Client: My target is a cysteine desulfurase, or possibly one domain of it: MRSNQSGLLGSTVKYAVSDEAKRYTMLDNFFEQTPRGNFQYERVLSPRGHDQSAPKLKISVSKDFSELTINAVTQSGLRKIDLYKKDDRQEAREFAEYVLDDLVEQGVLVKAEA

My starting design is a 72-residue minibinder: SRSRLREARREYREERKPYIERIRKLLEAGRYPEAAREALRLAREFGGFAGEELLREYRRVRRRIRRERRRQ

Modelled complex:
Amino acid sequence: MRSNQSGLLGSTVKYAVSDEAKRYTMLDNFFEQTPRGNFQYERVLSPRGHDQSAPKLKISVSKDFSELTINAVTQSGLRKIDLYKKDDRQEAREFAEYVLDDLVEQGVLVKAEA
Amino acid sequence: SRSRLREARREYREERKPYIERIRKLLEAGRYPEAAREALRLAREFGGFAGEELLREYRRVRRRIRRERRRQ
């Protein structure tokens, strides 16, 4: 099991950065590169849009692709949210899974074995 | 959750056509940074599944235009 694996709090699904991912792959999928060279990705988890209370999905990938962090957080970014703990997060959970599945399809992530 | 995704894709197709055509024109003119900026701006404005479907369509169109340019 690779040490660069991550998943959403409360989920049994883990991801790793795809071995085929390159800087180009990340930028084409709207990751932003930080001044230190790492990659950041952020989306508001509002499936129909315009929900000011919706959590955010945040993904960080180190510049050498060796580390991955996936979190759902409050919009302020200050607190992690367990999307799987309460039924009132079902829409945000489904949207996060949709986005993560898209990143797998695009060659950014792979699902890791548990 | 599958019906919610299907509904979002239907909404995307009906409302996005004029925006995608504008972005396509930018891509065909070789204005790639402007096209990417506009695509992300519109995806954030739509939000949700509709916004993400717009970004998926943008990537498809960009790939197709890149292929056509290689043939020339």
């Amino acid at each position: 099991m690779r040490s660069n694996q991550s998943g959403l709090l409360g989920s049994t699904v883990k991801y790793a950065v795809s071995d085929e991912a390159k800087r180009y792959t990340m930028l084409d999928n709207f990751f932003e590169q930080t001044p230190r060279g790492n990659f950041q990705y952020e989306r508001v988890l509002s499936p129909r849009g315009h929900d000011q209370s919706a959590p955010k999905l945040k993904i960080s990938v180190s510049k050498d692709f060796s580390e991955l962090t996936i979190n759902a957080v409050t919009q302020s970014g200050l607190r992690k949210i367990d999307l799987y703990k309460k039924d009132d997060r079902q829409e945000a959970r489904e949207f996060a899974e949709y986005v993560l599945d898209d990143l797998v399809e695009q060659g950014v992530l792979v699902k890791a074995e548990a | 959750s599958r019906s919610r995704l299907r509904e979002a894709r239907r909404e995307y197709r009906e409302e996005r056509k004029p925006y995608i055509e504008r972005i396509r024109k930018l891509l065909e003119a070789g204005r790639y940074p402007e096209a990417a900026r506009e695509a992300l701006r519109l995806a954030r404005e739509f939000g949700g599944f509709a916004g993400e479907e717009l970004l998926r369509e943008y990537r498809r169109v960009r790939r197709r235009i890149r292929r056509e340019r290689r043939r020339q």

Where do they meet?

Consultant: Binder helix 3 covers a hydrophobic patch formed by target F95, Y98 and V99, and its arginines pair with target D28, D102 and E105. Binder helices 2 and 3 share target F30, while the turn between them meets the target loop at S46 and P47. The structures here are computed, so every effect on binding is a prediction, not a measurement.

Client: The first step changes the binder by E52L and V61T. E52 pairs with target R43 and touches the hydrophobic patch near D102; V61 has no steady contact. Would this mature affinity?

Consultant: No, predicted affinity stays about flat, so the start remains the working design. L52 touches target Y98 and V99. Escaping repulsion from target D102 may offset the lost salt bridge.

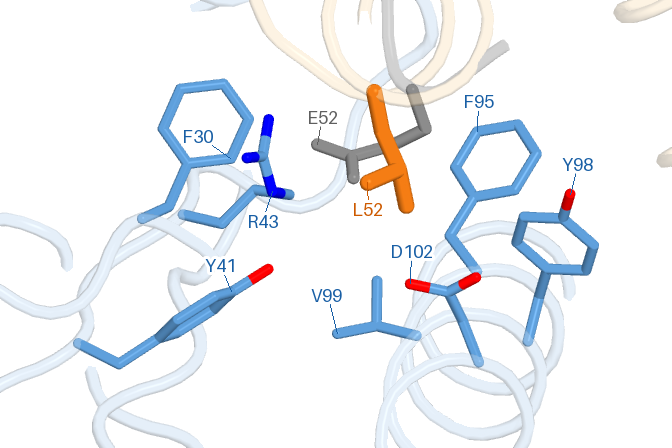
E52L, with the old side chain gray, the new one orange, and target residues including R43, Y98 and V99 blue. Dashes in these pictures mark polar contacts in a single prediction; the text follows the consensus of the predictions, so the two can differ.

Client: Next come L5G and R59D. L5 has no steady partner, while R59 bonds with target D102 and Q106. Is binding better, or not?

Consultant: It's predicted to be worse, and no reliable pose emerges. Aspartate may repel target D102, and glycine may loosen binder helix 1, but their effects can't be separated.

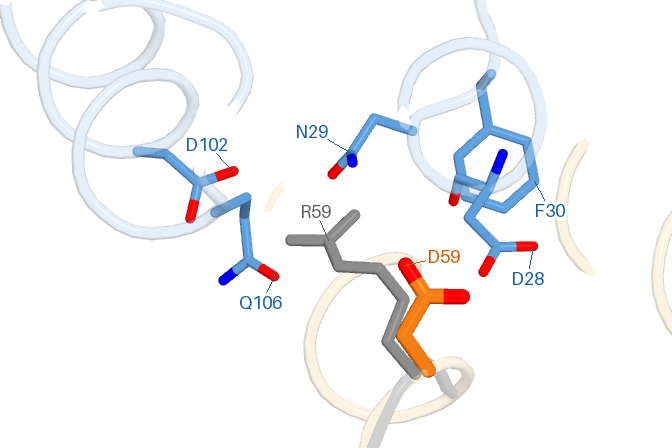
R59D laid onto the earlier design's pose, near target D28, D102 and Q106.

Client: Binder L40 rests against target F30. Is L40K a good idea or a bad one for binding?

Consultant: A good idea: predicted affinity rises, and K40 enters the working design. It still touches target F30 and adds a salt bridge to E32. Lysine probably suits this spot because its hydrocarbon stem covers the ring while its charged tip reaches the acid.

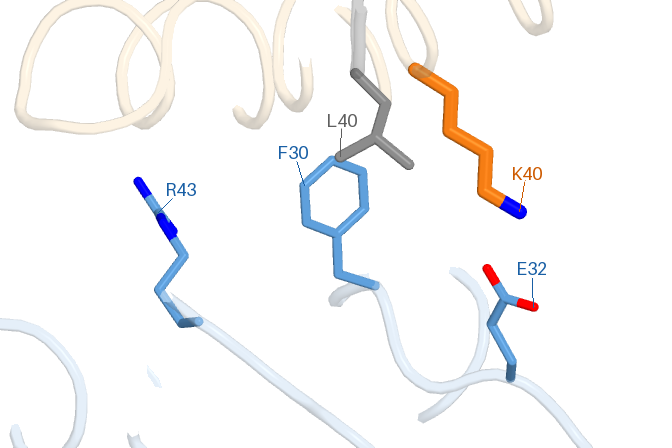
L40K beside target F30, E32 and R43.

Client: Binder R62 lies against target L27 and pairs with D28. Does R62E make the binder less effective?

Consultant: Yes, far less effective in the prediction, with no dependable pose. The likely cause is that attraction to target D28 becomes repulsion. R62 stays.

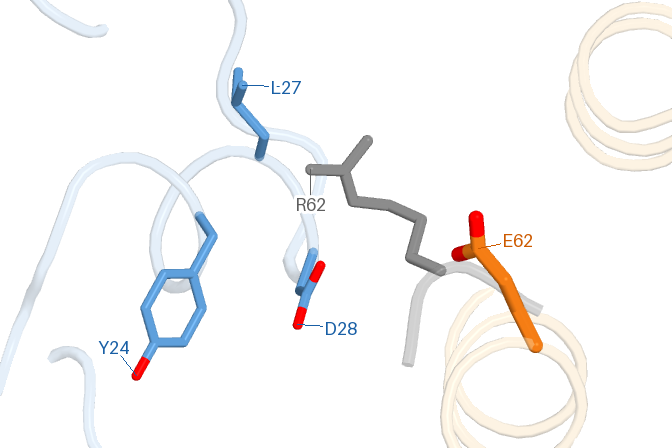
R62E laid onto the earlier design's pose, near target Y24, L27 and D28.

Client: Now Y12A, K40L, G51A and E52M. On the target, Y12 touches R48, K40 meets F30 and E32, G51 grazes R43, and E52 meets R43 and Y98. Stronger binder, weaker binder, or no change?

Consultant: Essentially no predicted change, so none is kept. M52 nestles against target R43, D102 and the hydrophobic patch, but A12 loses its contact and L40 cannot pair with target E32. Gains and losses may cancel.

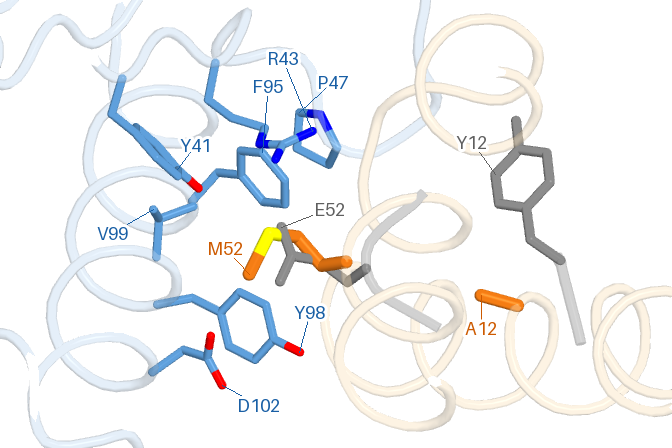
E52M and Y12A, with target residues including R43, P47, F95 and Y98.

Client: Take R4D, A8P, K40L and R56K. R4 pairs with target E91 near R48, A8 brushes the target loop, K40 meets target F30 and E32, and R56 hydrogen-bonds to target Y98. Affinity-enhancing, affinity-reducing, or neutral?

Consultant: Roughly neutral as modelled, so the working design stands. D4 and P8 have no steady contacts, L40 touches target F30 and R43, and K56 keeps the hydrogen bond. The binder shifts, bringing its P33 and A36 onto target L27 and F30, which may compensate for the losses.

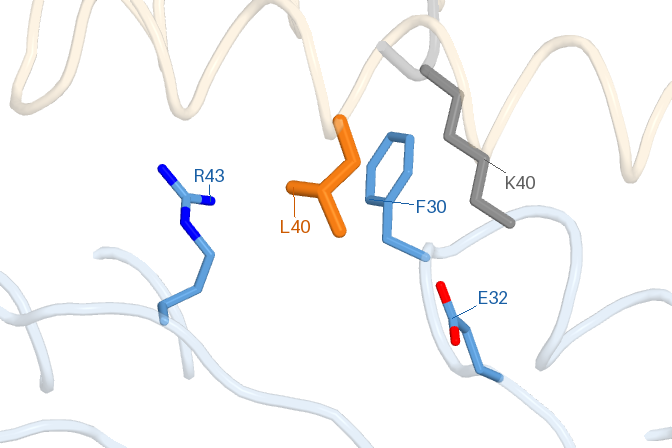
K40L beside target F30, E32 and R43.

Client: Binder R9 hydrogen-bonds to target Y98, and binder Y58 to the backbone of target L27 while touching D28. Would R9Y with Y58S count as affinity maturation?

Consultant: No, the pair erodes predicted affinity and is dropped. The pose is uncertain. Serine may be too short to replace the tyrosine, though losing R9 could matter as much.

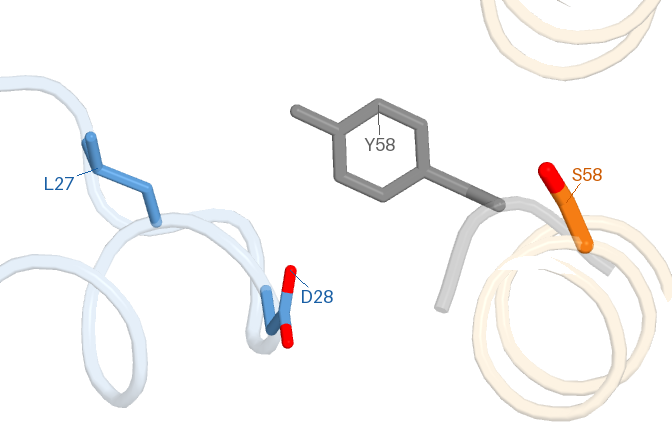
Y58S near target L27 and D28.

Client: Then A43V and E52L. Binder A43 touches target F30; E52 pairs with target R43 and touches Y98, close to D102. Is binding better afterward?

Consultant: Far better, by prediction, and both are kept. V43 touches target F30, and L52 fits against target R43, F95, Y98 and V99. Fuller hydrophobic packing probably outweighs the salt bridges lost at binder positions 40 and 52. Still, E52L brings no gain alongside V61T in the first step, so neither change earns sole credit.

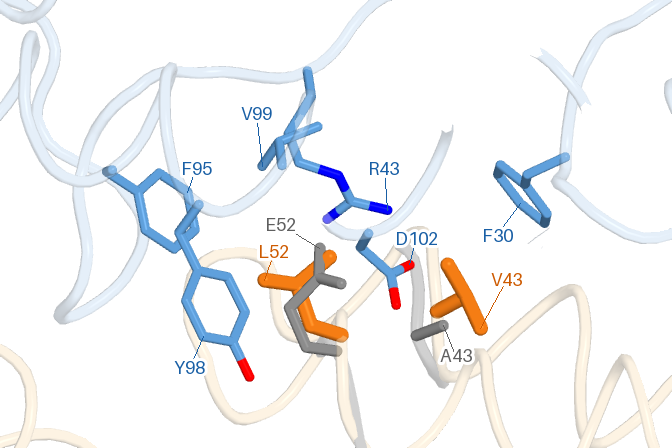
E52L and A43V, with target F30, R43, F95, Y98, V99 and D102.

Client: R4 pairs with target E91, while R66 lies on target Y24 and pairs with D28. R4E plus R66L: good idea or bad?

Consultant: Bad idea; predicted binding drops sharply, and both arginines stay. E4 faces the like charge of target E91, and L66 has no steady partner. Binder R56 gains salt bridges, but apparently these can't replace the attractions lost at both ends of the chain.

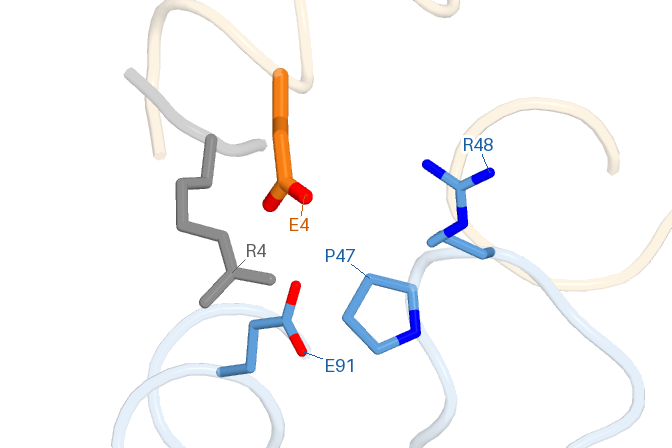
R4E near target P47, R48 and E91.

Client: Binder R44 touches target F30 and pairs with E32. Does R44K make binding less effective?

Consultant: No, it's expected to be about equally effective, and R44 stays. K44 keeps the contact with target F30 without the salt bridge, suggesting that this bridge is dispensable.

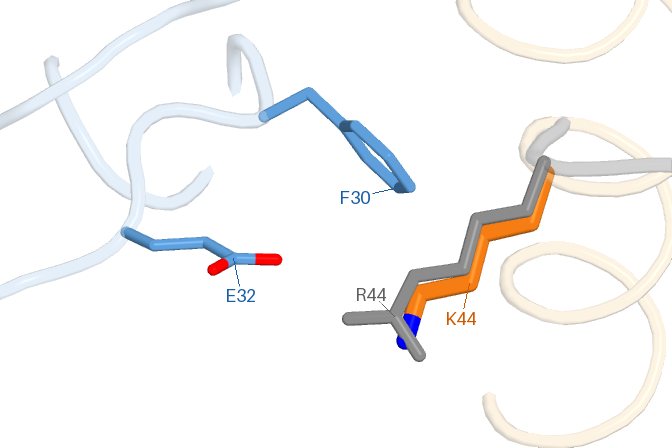
R44K beside target F30 and E32.

Client: K25 has no steady target contact, and G51 just grazes target R43. Where do K25A and G51A fall: stronger, weaker, or no change?

Consultant: A stronger predicted binder, so both join the working design. The contacts stay the same and don't explain it. Alanine favors helices much more than glycine does, so a steadier helix 3 is one possibility.

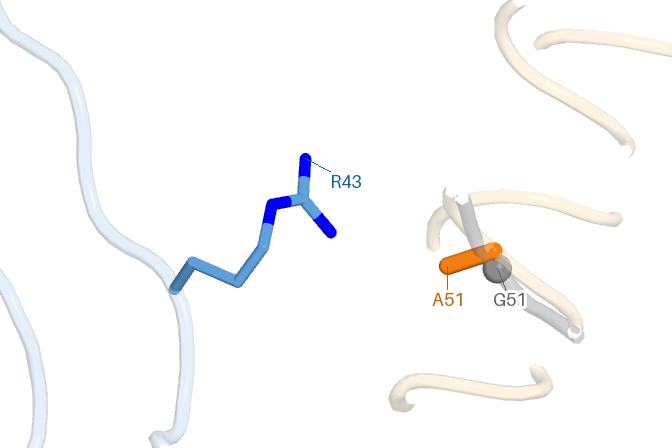
G51A near target R43.

Client: Consider R9L, G48S, L55I and E68R. R9 now only brushes target Y98, G48 skims the target loop and F95, L55 rests on target F30, and E68 has no steady partner. Enhancing, reducing, or neutral?

Consultant: Strongly affinity-reducing in the prediction, with no trustworthy pose, so all are discarded. The binder's turn may need glycine's small size and flexibility, or isoleucine may fit target F30 poorly. No single change is isolated.

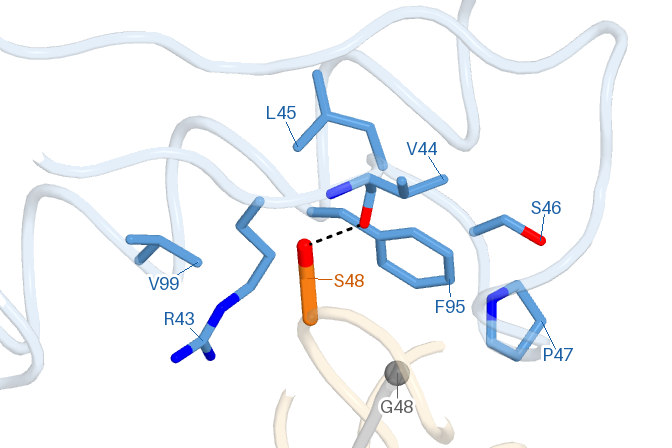
G48S, with target residues including R43, S46, P47 and F95.

Client: Next are R2S, Y12A, L27F and R70A. R2 grazes target E94, and Y12 touches target R48 and bonds to its backbone. Binder L27 and R70 lack steady contacts. Would these mature affinity?

Consultant: Yes, computed affinity improves, and all are carried forward. S2 stays near target E94, while binder A12, F27 and A70 have no steady partners. Binder A8 now settles on target R48, and R9 on target Y98. Helix 1 may sit better, though the responsible change is unclear.

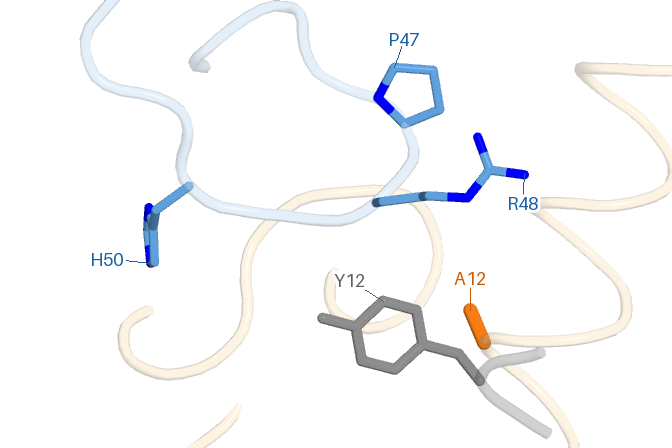
Y12A near target P47, R48 and H50.

Client: What about R16V, I20V, E28R and R41A? None of the old residues steadily touches the target. Is binding better, or not?

Consultant: Better, the prediction says, and all enter the working design. The new residues make no steady contacts either, and binder L5 leaves target F95, so the interface offers no explanation. An effect on the binder's own fold is possible.

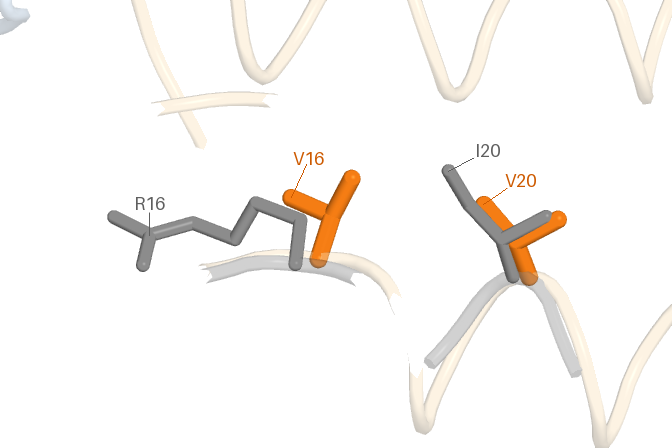
R16V and I20V, with no target residue close enough to be drawn.

Client: G48 skims the target loop and F95, while L55 lies against target N29 and F30. Are G48I and L55M a good idea or a bad one?

Consultant: A bad one; modelled binding falls steeply, and neither is kept. I48 presses on target R43, S46, F95 and V99, and M55 on target F30 and Y41. But the pose shifts, and binder helix 1 loses contacts with target E94 and R48. As with G48S, a side chain in the turn may disturb the fit, although position 55 changes both times too.

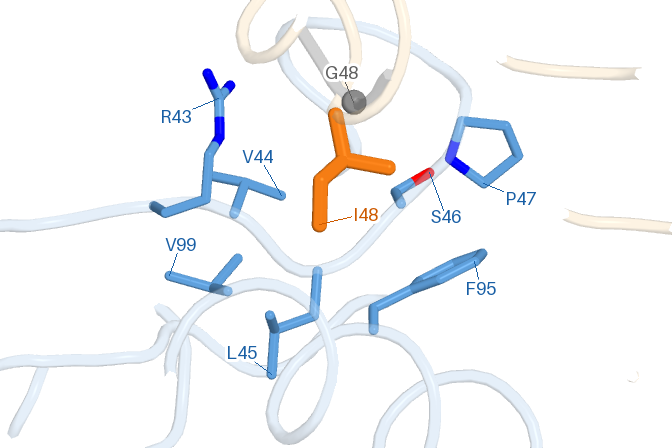
G48I, with target residues including R43, S46, F95 and V99.

Client: Binder V43 sits against target F30. Does V43W render the binder less effective?

Consultant: Yes, it's predicted to be much less effective, so valine stays. W43 reaches target F30 and R43, but binder R44 loses target F30 and E32, and L52 loses target R43. The large ring probably crowds out its neighbors.

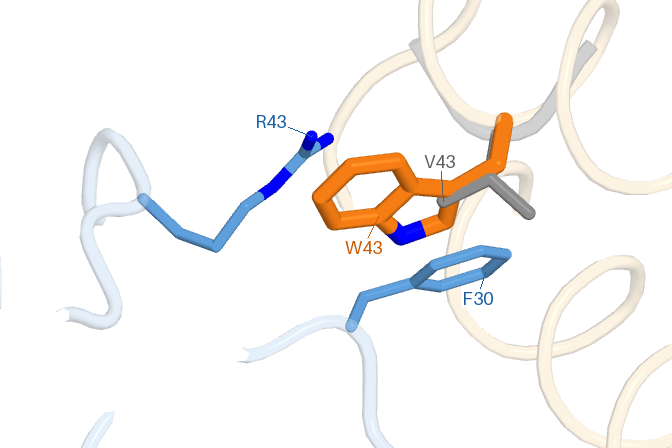
V43W beside target F30 and R43.

Client: Which design comes out best overall?

Consultant: The one carrying R2S, Y12A, R16V, I20V, K25A, L27F, E28R, L40K, R41A, A43V, G51A, E52L and R70A. It is predicted to bind far better than the start, with a confidently modelled interface: SSSRLREARREAREEVKPYVERIRALFRAGRYPEAAREAKALVREFGGFAALELLREYRRVRRRIRRERARQ

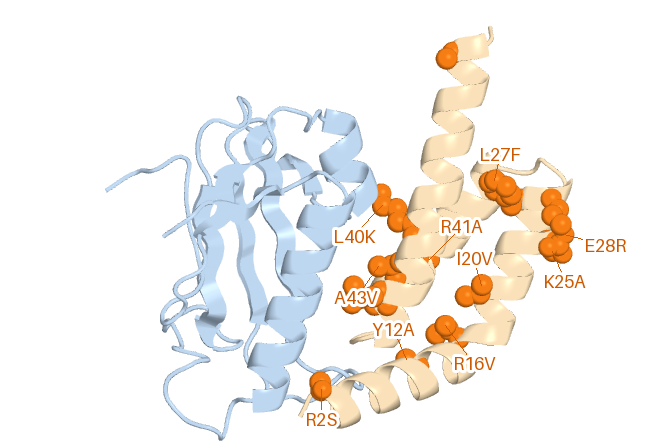
The final complex, with the target pale blue, the binder pale orange, and side chains that differ from the start as orange spheres.

Client: So what does this target want from a binder?

Consultant: The predictions favor snug hydrophobic packing bordered by positive charge. Binder F49 and L52 supply aromatic and aliphatic cover for target F95 and Y98, and F49 also makes a backbone hydrogen bond with target P47. Target F30 is surrounded by binder K40, V43, R44, L55 and Y58. There, position 43 suits a compact hydrophobic side chain, while 40 and 44 suit long, basic ones.

At the acidic edge, the predictions favor arginines: binder R62 and R66 for target D28, and R59 for target D102. Helix 1 adds R9 against target Y98, and A8 and E11 against target R48. Glycine is the safest choice at binder position 48, and changes outside the interface can also improve predicted binding.

They argue against an acid facing the target's acidic edge, tryptophan's bulk at binder position 43 and, less certainly, any side chain in the turn at 48. A residue that gains contacts can still weaken predicted binding if its neighbors lose theirs.